# Reshaping a minibinder against a tRNA hydroxylase

The target was the Actinomycetota hydroxylase for synthesis of 2-methylthio-cis-ribozeatin in tRNA, or possibly one domain of it: MSKEPADAAEPRPEPPADPSAEEPRDALYHEGVVDLLGVLAYAELSAFSRLAADSEMAPKQPLKAQLAGVAVAEFHHYERIVRALTELGADPELAMAPFVPAIDSFHERTKPATWLEGLVKAYIGDGLAADFYREIARYVDEPVRGIVLTSLEDAERADFVVHVVREAIKEDPRVAGRLALFGRRMLGESLTQAQQVAVERDGLAALVVGGNGRPGADLAEVARMFARLTDRHTERMTRLGLAA

The starting design was a minibinder of 94 residues: DDDDDDDDEDEEDEEELEKEYIEDFEEQRERHSKGFDKLLSKISKPPSSSFLGRVDRPVENFVLAVEFTLEAEFEQFLEELEEMLEELREERRR

Folding the sequences together gives this model.
């Protein structure tokens, strides 16, 4: 490469900033943080409700208890995020409100038809959500970053799902095809939703792509972010015994 | 043989399953297509002189990166759907 980024790194003097213009940029970052916590809070509350309902399909009591335990963990994460919103001076109900229709619609379009689809949704959906919020967390300051990352730790504790799905495939290999297509539907619906939210929520999008007075990702960096997301999705699908 | 009468019921269930997968895929693509058109109109092209100043709009980069990712995933979905349908046809022949 004949041209190093180092020449682009030498600062050009920016025009003198209008003080009133700087205030909107700081406000845009705060708006983004409130939106991040709001979408995460409702995602976790909604996950609790869906996992609890899906546990009713469990064929055995121990599996019902395992999925119920995952649901309870999601509710506790919701409580922590609500507390964080309140400490920031935001109303949690108002912060969640913009995301309620989108998250509810996502769950309707990805409603599992069987116990096994419910397990795949729990595992893949939690994984995708965790990867998305972990990527966004890279662009926010403490203590919010730590709060977000902590809320994602328990989301990856549905490893019993891997065992159950792999055993089901051993008993009937034809279920693998259906489950693989369902997993791809989950990914596609998640990506479509992320795209739409980014256009509708300026502050939230700006956390990642900039425009809020902070460094943001360029096209190549965003493309690499989604490459990481799809690679991890492939790893989860492979772990379940499903073609990605 | 009377034990093979279940093949007709299995064939009908598999045809409904094929229809379900195709309908789900078409709905997903249609929702995405409508959403993408709406997103493009929101980040609408500026006049040509101001368009160059808006080429770096941060949200446009995010939208484009997602679109490239989605197109690759839709192509992979079609490949897996075709593989599943071929497996169903092979089972009918047996």
């Amino acid at each position: 490469m004949s041209k190093e980024p180092a020449d682009a790194a030498e600062p050009r003097p920016e025009p003198p900033a209008d003080p009133s213009a700087e205030e909107p940029r700081d406000a845009l970052y705060h708006e983004g943080v409130v939106d991040l916590l709001g979408v995460l809070a409702y995602a976790e509350l909604s996950a609790f409700s869906r996992l609890a309902a899906d546990s009713e399909m469990a064929p055995k009591q121990p599996l019902k208890a395992q999925l119920a335990g995952v649901a309870v963990a999601e509710f506790h994460h919701y409580e922590r995020i609500v507390r964080a919103l309140t400490e920031l001076g935001a109303d949690p109900e108002l912060a969640m409100a913009p995301f309620v229709p989108a998250i509810d619609s996502f769950h309707e379009r990805t409603k599992p038809a069987t116990w096994l689809e419910g397990l795949v949704k729990a595992y893949i959906g939690d994984g995708l959500a965790a990867d998305f919020y972990r990527e966004i967390a890279r662009y926010v300051d403490e203590p919010v970053r730590g709060i977000v990352l902590t809320s994602l730790e328990d989301a990856e504790r549905a490893d019993f799902v891997v065992h159950v799905v792999r055993e089901a495939i051993k008993e009937d290999p034809r279920v693998a095809g259906r489950l693989a297509l369902f997993g791809r539907r989950m990914l596609g619906e998640s990506l479509t939703q992320a795209q739409q939210v980014a256009v509708e929520r300026d502050g939230l999008a700006a956390l990642v792509v900039g425009g809020n007075g902070r460094p943001g990702a360029d096209l190549a960096e965003v493309a690499r972010m989604f490459a990481r997301l799809t690679d991890r999705h492939t790893e989860r699908m492979t772990r379940l015994g499903l073609a990605a | 043989d009377d034990d093979d009468d279940d093949d007709d019921e299995d064939e009908e269930d598999e045809e409904e399953l094929e229809k379900e997968y195709i309908e789900d895929f078409e709905e997903q693509r249609e929702r995405h297509s409508k959403g993408f058109d709406k997103l493009l109109s929101k980040i609408s092209k500026p006049p040509s002189s101001s368009f160059l100043g808006r080429v770096d709009r941060p949200v446009e980069n995010f939208v484009l990166a997602v679109e490239f990712t989605l197109e690759a995933e839709f192509e992979q979905f079609l490949e897996e759907l075709e593989e599943m349908l071929e497996e169903l046809r092979e089972e009918r022949r047996r």

The site lay mainly on the target's helices. At one end stood the basic residues Arg178, Arg184 and Arg185. Glu189, Gln195 and Gln196 formed a polar stretch, beside a nonpolar surface that included Leu191, Ala198, Val209, Val222 and Phe226.

The binder laid two helices across this site. Helix 1 supplied most of the salt bridges, and helix 2 covered the nonpolar surface. All structures and binding outcomes described here were computed predictions, and none was measured. Each trial began from the best design so far, and its changes were kept only if predicted affinity rose.

## Trial 1: K38T

Replacing Lys38 in binder helix 1 with threonine raised predicted affinity, and the change was kept. Neither side chain made a lasting contact with the target. Farther along the helix, binder Leu17 came to rest against target Arg178, but the local contacts did not explain the gain.

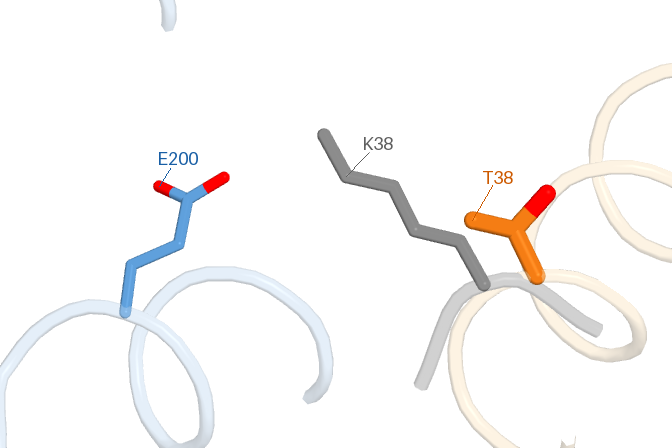
K38T near target Glu200, with the old side chain in gray, the new one in orange and the target in blue. Here and below, any dashes link polar atoms that lie close in one sampled model; the text follows the consensus of the predictions, so the two can differ.

## Trial 2: R31Q

Predicted affinity fell when Arg31 in binder helix 1 became glutamine. The arginine had formed a salt bridge with target Glu189 while lying close to the like charges of target Arg109 and Arg185. Neutral glutamine only grazed Arg109. The bridge and the long side chain's packing were probably worth more than relief from repulsion.

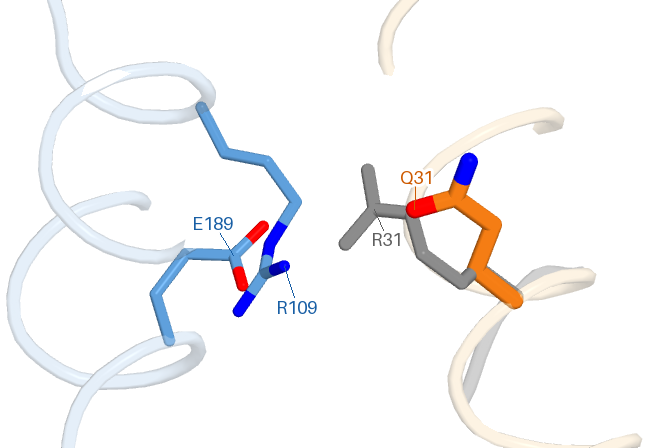
R31Q with target Arg109 and Glu189.

## Trial 3: E80Q

Glutamine in place of Glu80, in binder helix 2, left predicted affinity about the same. Both residues lay against target Ala180 and Leu181, and glutamine added hydrogen bonds to target Arg184 and the backbone of Ala243. Losses elsewhere, including the hydrogen bond from binder Gln28 to the backbone of target Arg185, may have offset them. Glu80 stayed.

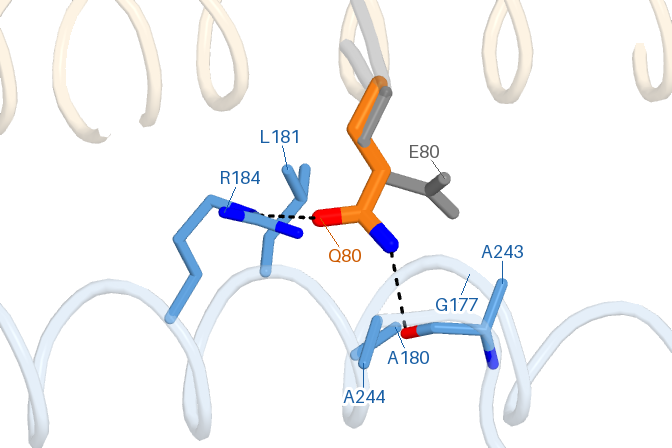
E80Q with target Ala180, Leu181, Arg184 and Ala243.

## Trial 4: V59K

Changing Val59 in binder helix 2 to lysine lowered predicted affinity. Valine had simply rested against target Val199. Lysine preserved that contact, hydrogen-bonded to the same residue's backbone, reached target Ala205 and formed a salt bridge with Asp202. However, binder Phe62 lost target Val208, and binder Gln28 lost its bond to target Arg185. Charged groups must shed water to pair, so the new interactions may have returned too little to cover these losses.

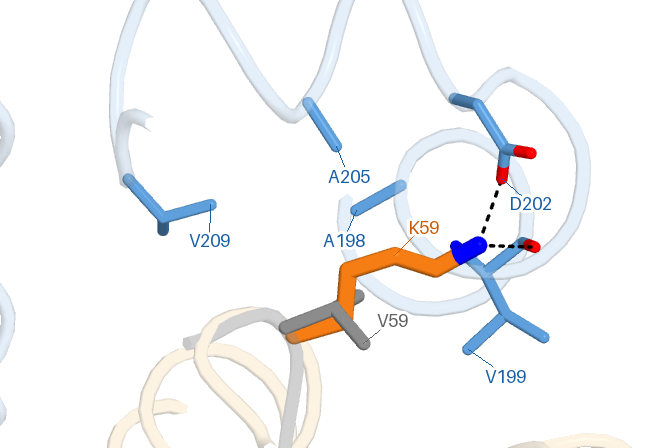
V59K with target Val199, Asp202 and Ala205.

## Trial 5: G35N + L39I + F77W

With G35N and L39I in binder helix 1 and F77W in helix 2, predicted affinity rose, and all three changes were carried forward. Gly35 had scarcely reached target Gln196. Asparagine lay against target Thr192 and Gln196 and hydrogen-bonded to Gln195 and Gln196, a natural pairing because amides both donate and accept hydrogen bonds.

Ile39 retained leucine's contacts with those glutamines but gave up target Val199. Trp77, like the phenylalanine before it, met target Leu181 and Arg184. Elsewhere, binder Glu20 gained a salt bridge with target Arg178. The asparagine offered a plausible explanation, but the trial did not separate the three contributions.

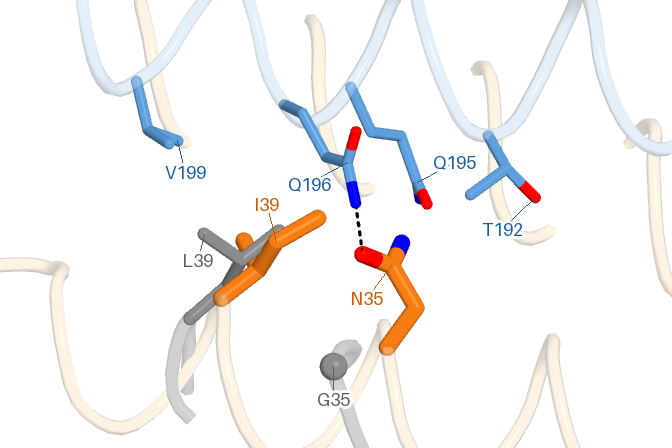
L39I and G35N with target Thr192, Gln195, Gln196 and Val199.

## Trial 6: V66I

Enlarging Val66 in binder helix 2 to isoleucine made predicted affinity fall. Isoleucine kept valine's contacts with target Leu191, Gln195 and Phe226 and added Ala194. Other contacts shifted in both directions, with binder Asn35, for example, no longer fitting against target Gln196. These small rearrangements gave no clear reason for the fall.

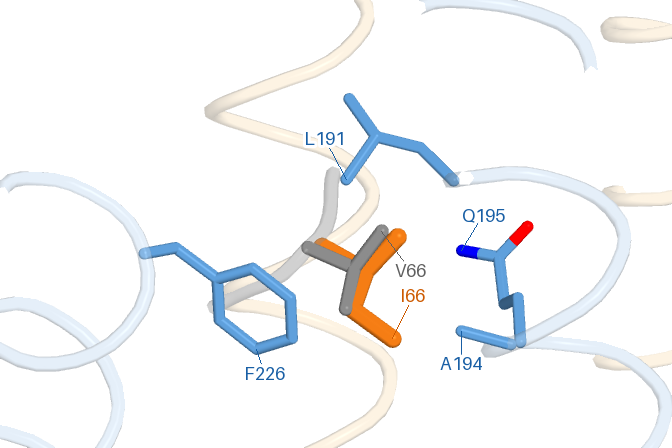
V66I with target Leu191, Ala194, Gln195 and Phe226.

## Trial 7: F62V + T69S

F62V and T69S shortened two side chains in binder helix 2, and predicted affinity fell. The ring of Phe62 had occupied a nonpolar hollow lined by target Phe132, Ala194, Ala198, Val208, Val209, Val222 and Phe226. Valine reached only Ala198. Thr69 had leaned on target Phe226, which serine merely brushed. Lost hydrophobic packing was the likely cause, though the cost could not be divided between the changes.

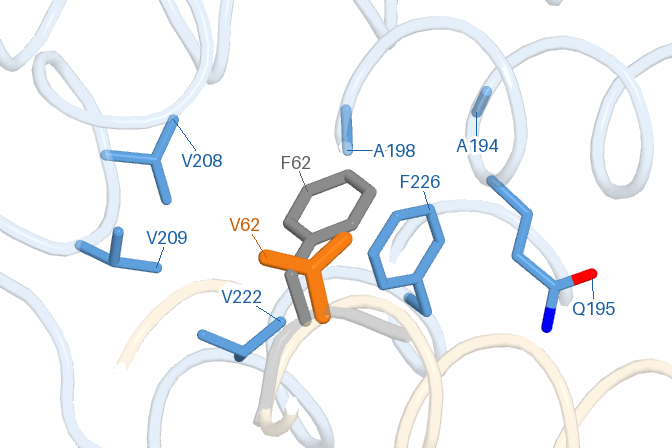
F62V with target Ala194, Ala198, Val208, Val209, Val222 and Phe226.

## Trial 8: F62A

When binder Phe62 alone became alanine, predicted affinity fell sharply. The remaining methyl group made only glancing contact with target Val209 and Val222. This single change showed the importance of position 62, whose ring presumably buried nonpolar surface that alanine left uncovered.

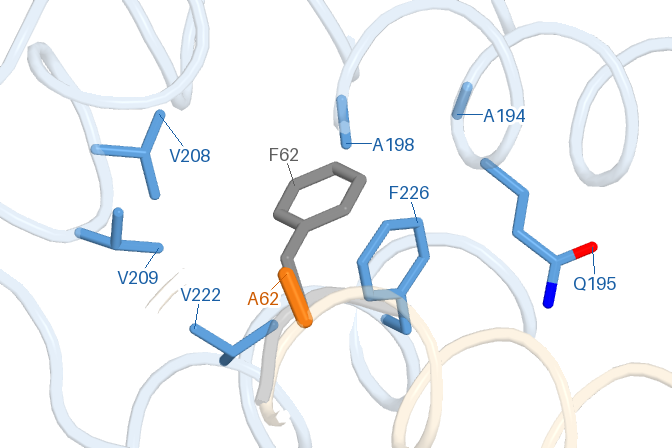
F62A with target Ala198, Val208, Val209, Val222 and Phe226.

## Trial 9: E16S

Serine at Glu16, in binder helix 1, lowered predicted affinity. Neither residue engaged the target consistently, and the only loss was a distant contact between binder Glu73 and target Thr230. Serine's weaker tendency to form helices might have mattered, but the contacts left the result unexplained.

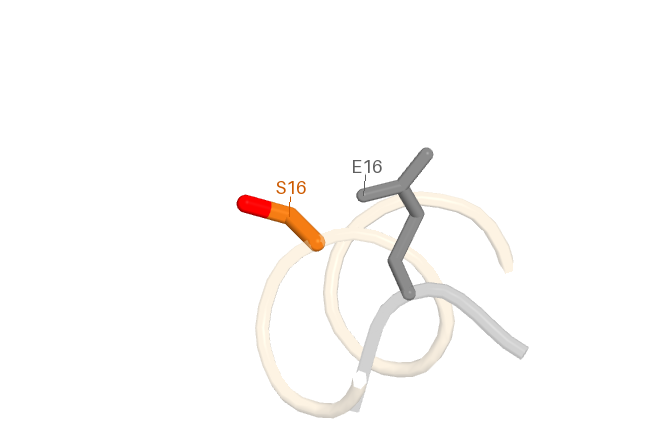
E16S, with no target residue close enough to be drawn.

## Trial 10: I39E + E73L

Predicted affinity rose with I39E in binder helix 1 and E73L in helix 2, and both entered the best design so far. Glu73 had formed a salt bridge with target Arg184 while lying against Leu187 and Thr230. Leucine surrendered the bridge but kept the other two neighbors, which may have suited an uncharged side chain better.

Glu39 stayed against target Gln196 and exchanged Gln195 for Val199. Meanwhile, binder Trp77 left target Leu181 and gained a hydrogen bond to the backbone of Ala244. Neither change was tested alone, so the credit belonged to the pair.

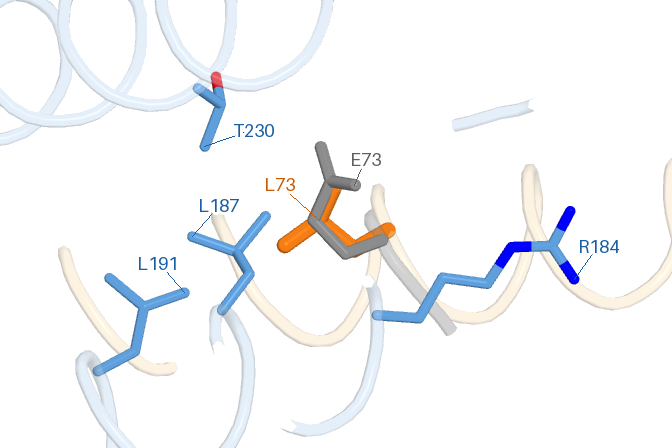
E73L with target Arg184, Leu187, Leu191 and Thr230.

## Trial 11: D24H + I43K

Combining D24H and I43K in binder helix 1 caused a large fall in predicted affinity. Asp24 had touched target Leu181 and formed a salt bridge with Arg185, whereas histidine lay against Arg185 without pairing charges. Ile43 had covered target Val199, but lysine found no stable partner. The helix thus lost an ionic contact and a nonpolar one, and either or both could have been responsible.

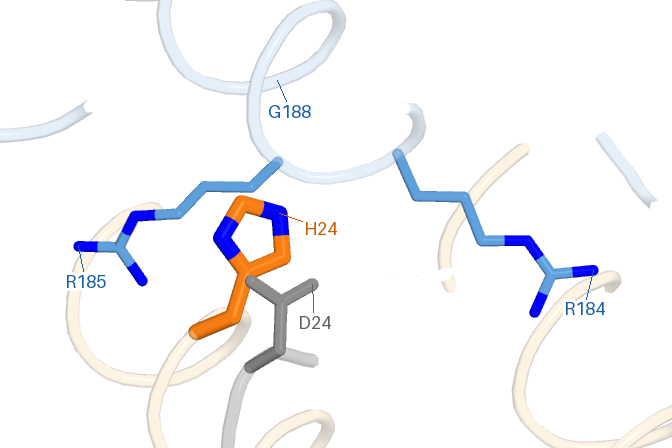
D24H with target Arg184, Arg185 and Gly188, the old binder laid onto the new pose.

## Trial 12: P58R + V66I

P58R and V66I, both in binder helix 2, left predicted affinity essentially unchanged and were not kept. Arginine retained proline's contact with target Val209 and extended to Gly210. Isoleucine again added target Ala194 to valine's contacts. Since V66I had lowered predicted affinity earlier, either arginine compensated for it or the intervening changes had made it tolerable.

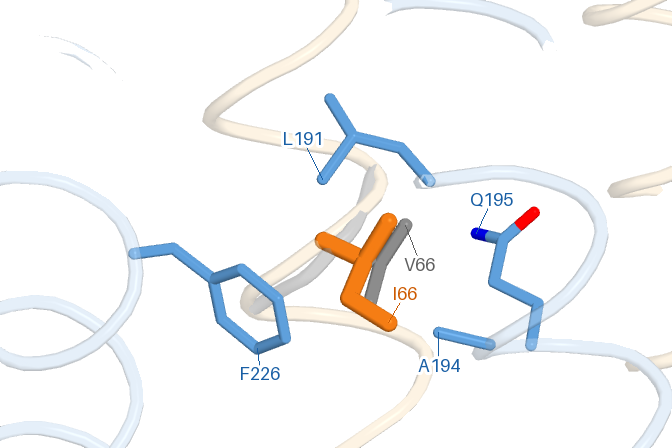
V66I beside target Leu191, Ala194, Gln195 and Phe226.

## Trial 13: Y21I + D24R + E67K

After Y21I and D24R in binder helix 1 and E67K in helix 2, predicted affinity fell steeply. Ile21 kept tyrosine's contact with target Leu181 but lost Gly177. Arg24 lacked the aspartate's bridge to target Arg185 and only skimmed Glu117 and Arg178. Position 67 hardly met target Gln195 in either form.

Reversing a negative charge beside the target's arginines was a likely contributor. Both trials that replaced Asp24 ended in large falls, although each included other changes.

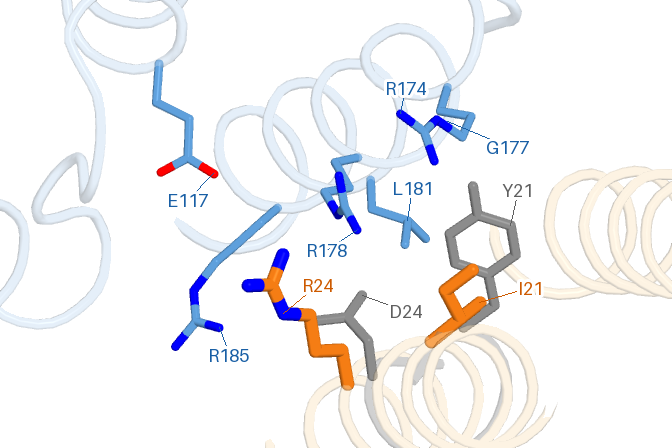
Y21I and D24R with target Glu117, Gly177, Arg178, Leu181 and Arg185.

## Trial 14: P58R

On its own, the binder change P58R made no appreciable difference to predicted affinity. Where proline had touched only target Val209, arginine also hydrogen-bonded to that residue's backbone and stretched along Gly210 and Gly211. The cost of ordering a long, flexible side chain may have canceled the benefit. Pro58 remained.

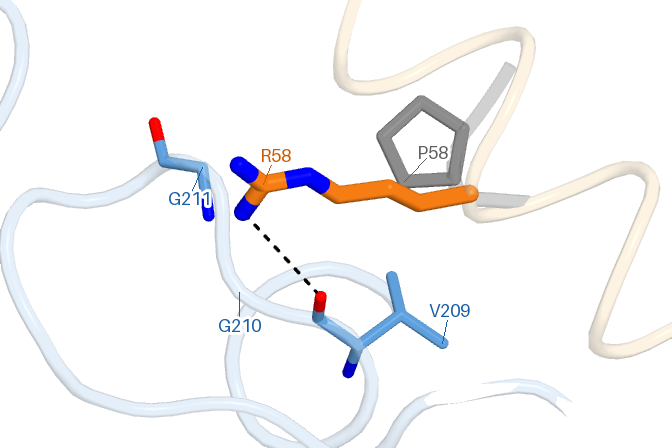
P58R with target Val209, Gly210 and Gly211.

## Trial 15: V66I

Predicted affinity held about level when V66I was tried alone on the best design so far, so binder Val66 stayed. Isoleucine once more added target Ala194, this time without shifting contacts elsewhere. It therefore needed no compensation from Arg58. Its effect seemed to depend on the surrounding design, but the extra carbon brought no gain in any setting tried.

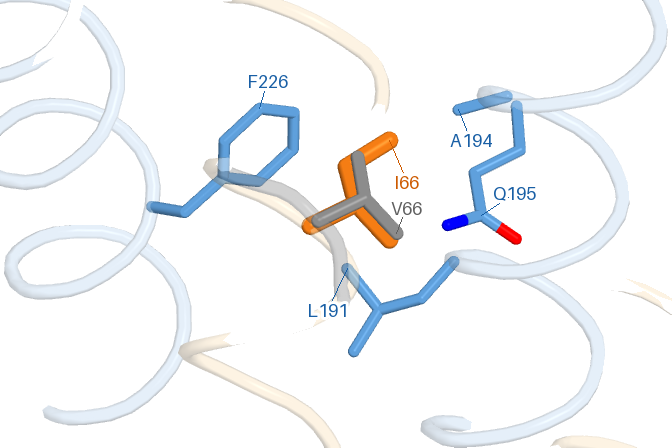
V66I among target Leu191, Ala194, Gln195 and Phe226.

## Trial 16: E20D + E27Y

E20D and E27Y in binder helix 1 left predicted affinity much as it was, and neither was retained. The shorter Asp20 preserved the salt bridge with target Arg178. Glu27 had only brushed target Arg185, while tyrosine lay against it and hydrogen-bonded to target Arg109. The added contacts gave the pair no net advantage.

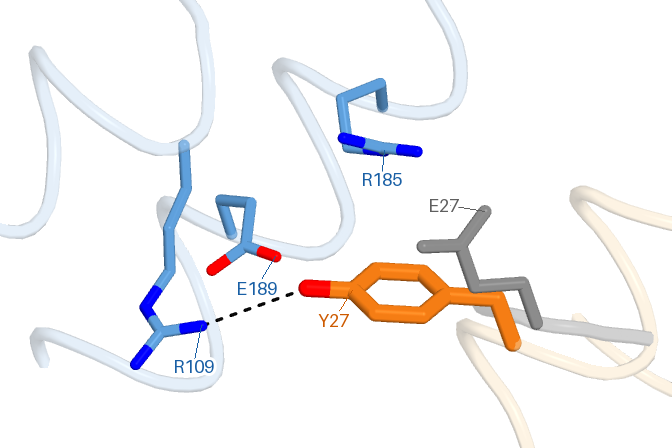
E27Y with target Arg109, Arg185 and Glu189.

## Trial 17: F62K

Substituting lysine for binder Phe62 produced a large fall in predicted affinity. The variant could not be placed reliably on the target, so its contacts were uncertain. Phenylalanine had sat among the target's alanines, valines and Phe226, where a buried charge would probably be costly. Together with the valine and alanine variants, this suggested a need for both bulk and nonpolar character.

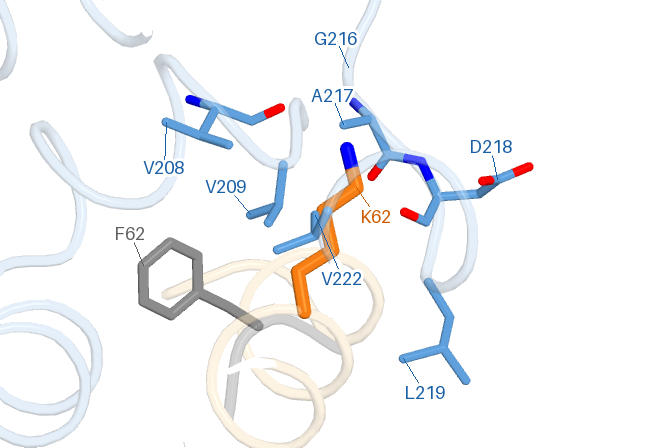
F62K with target Val208, Val209, Asp218, Leu219 and Val222, the variant laid onto the earlier design's pose.

## Trial 18: F51L

Exchanging Phe51 in the binder's loop for leucine had little effect on predicted affinity, and the change was not kept. Neither residue made persistent contact with the target, consistent with a position outside the interface.

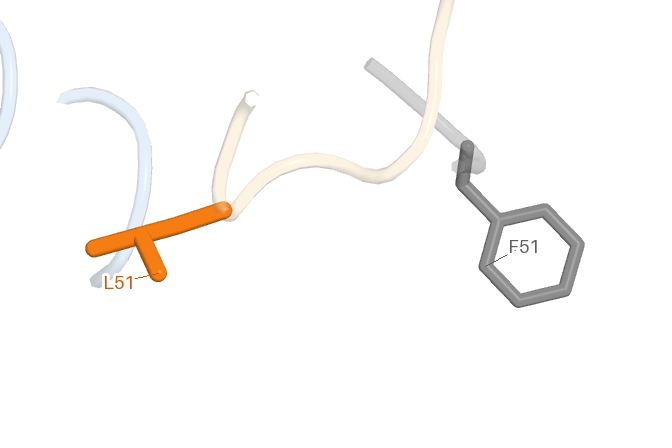
F51L, with the old binder laid onto the new pose and no target residue close enough to be drawn.

## The final design

The best design overall came from trial 10: DDDDDDDDEDEEDEEELEKEYIEDFEEQRERHSKNFDTELSKISKPPSSSFLGRVDRPVENFVLAVEFTLEALFEQWLEELEEMLEELREERRR

It differed from the start by G35N + K38T + L39E + E73L + F77W, with position 39 having passed through isoleucine. Its predicted affinity was far higher than that of the starting design, and its interface was modeled with confidence.

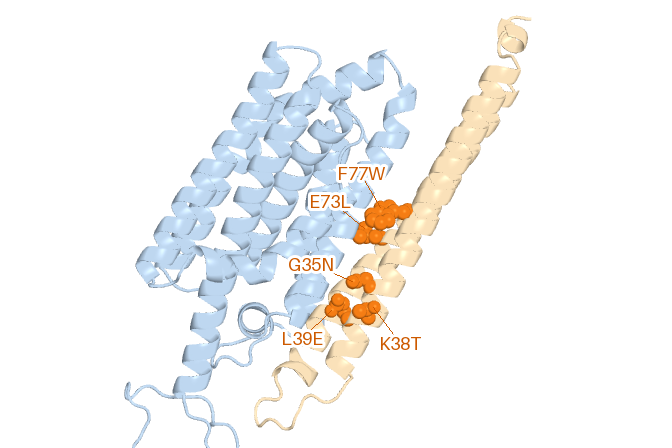
The whole final complex, with the target in pale blue, the binder in pale orange and the side chains that differ from the start as orange spheres.

## What this target wants from a binder

The predictions most clearly favored a large nonpolar side chain at binder position 62, where phenylalanine filled the hollow around target Ala198, Val209, Val222 and Phe226. Binder Val66, Thr69, Leu70, Leu73 and Trp77 continued this largely hydrophobic face along helix 2, although the last two were supported only in combination with other changes.

On helix 1, the favored design complemented the target's polar groups. It placed acids at binder positions 20 and 24 opposite target Arg178 and Arg185, arginine at 31 opposite Glu189, and an amide at 35 beside Gln195 and Gln196. Binder Ile43 added a nonpolar contact with target Val199. Of these, only Arg31 was tested alone. Binder Thr38 and Glu16 were also preferred, for reasons the contacts did not reveal.

The predictions argued against shrinking or charging position 62, neutralizing Arg31, putting lysine at 59 and, less certainly, giving up the acid at 24. Extra contacts at binder positions 58, 59, 66 and 80 did not raise predicted affinity, so preserving the filled hollow and the charge pairs of helix 1 appeared to matter more than reaching additional target residues.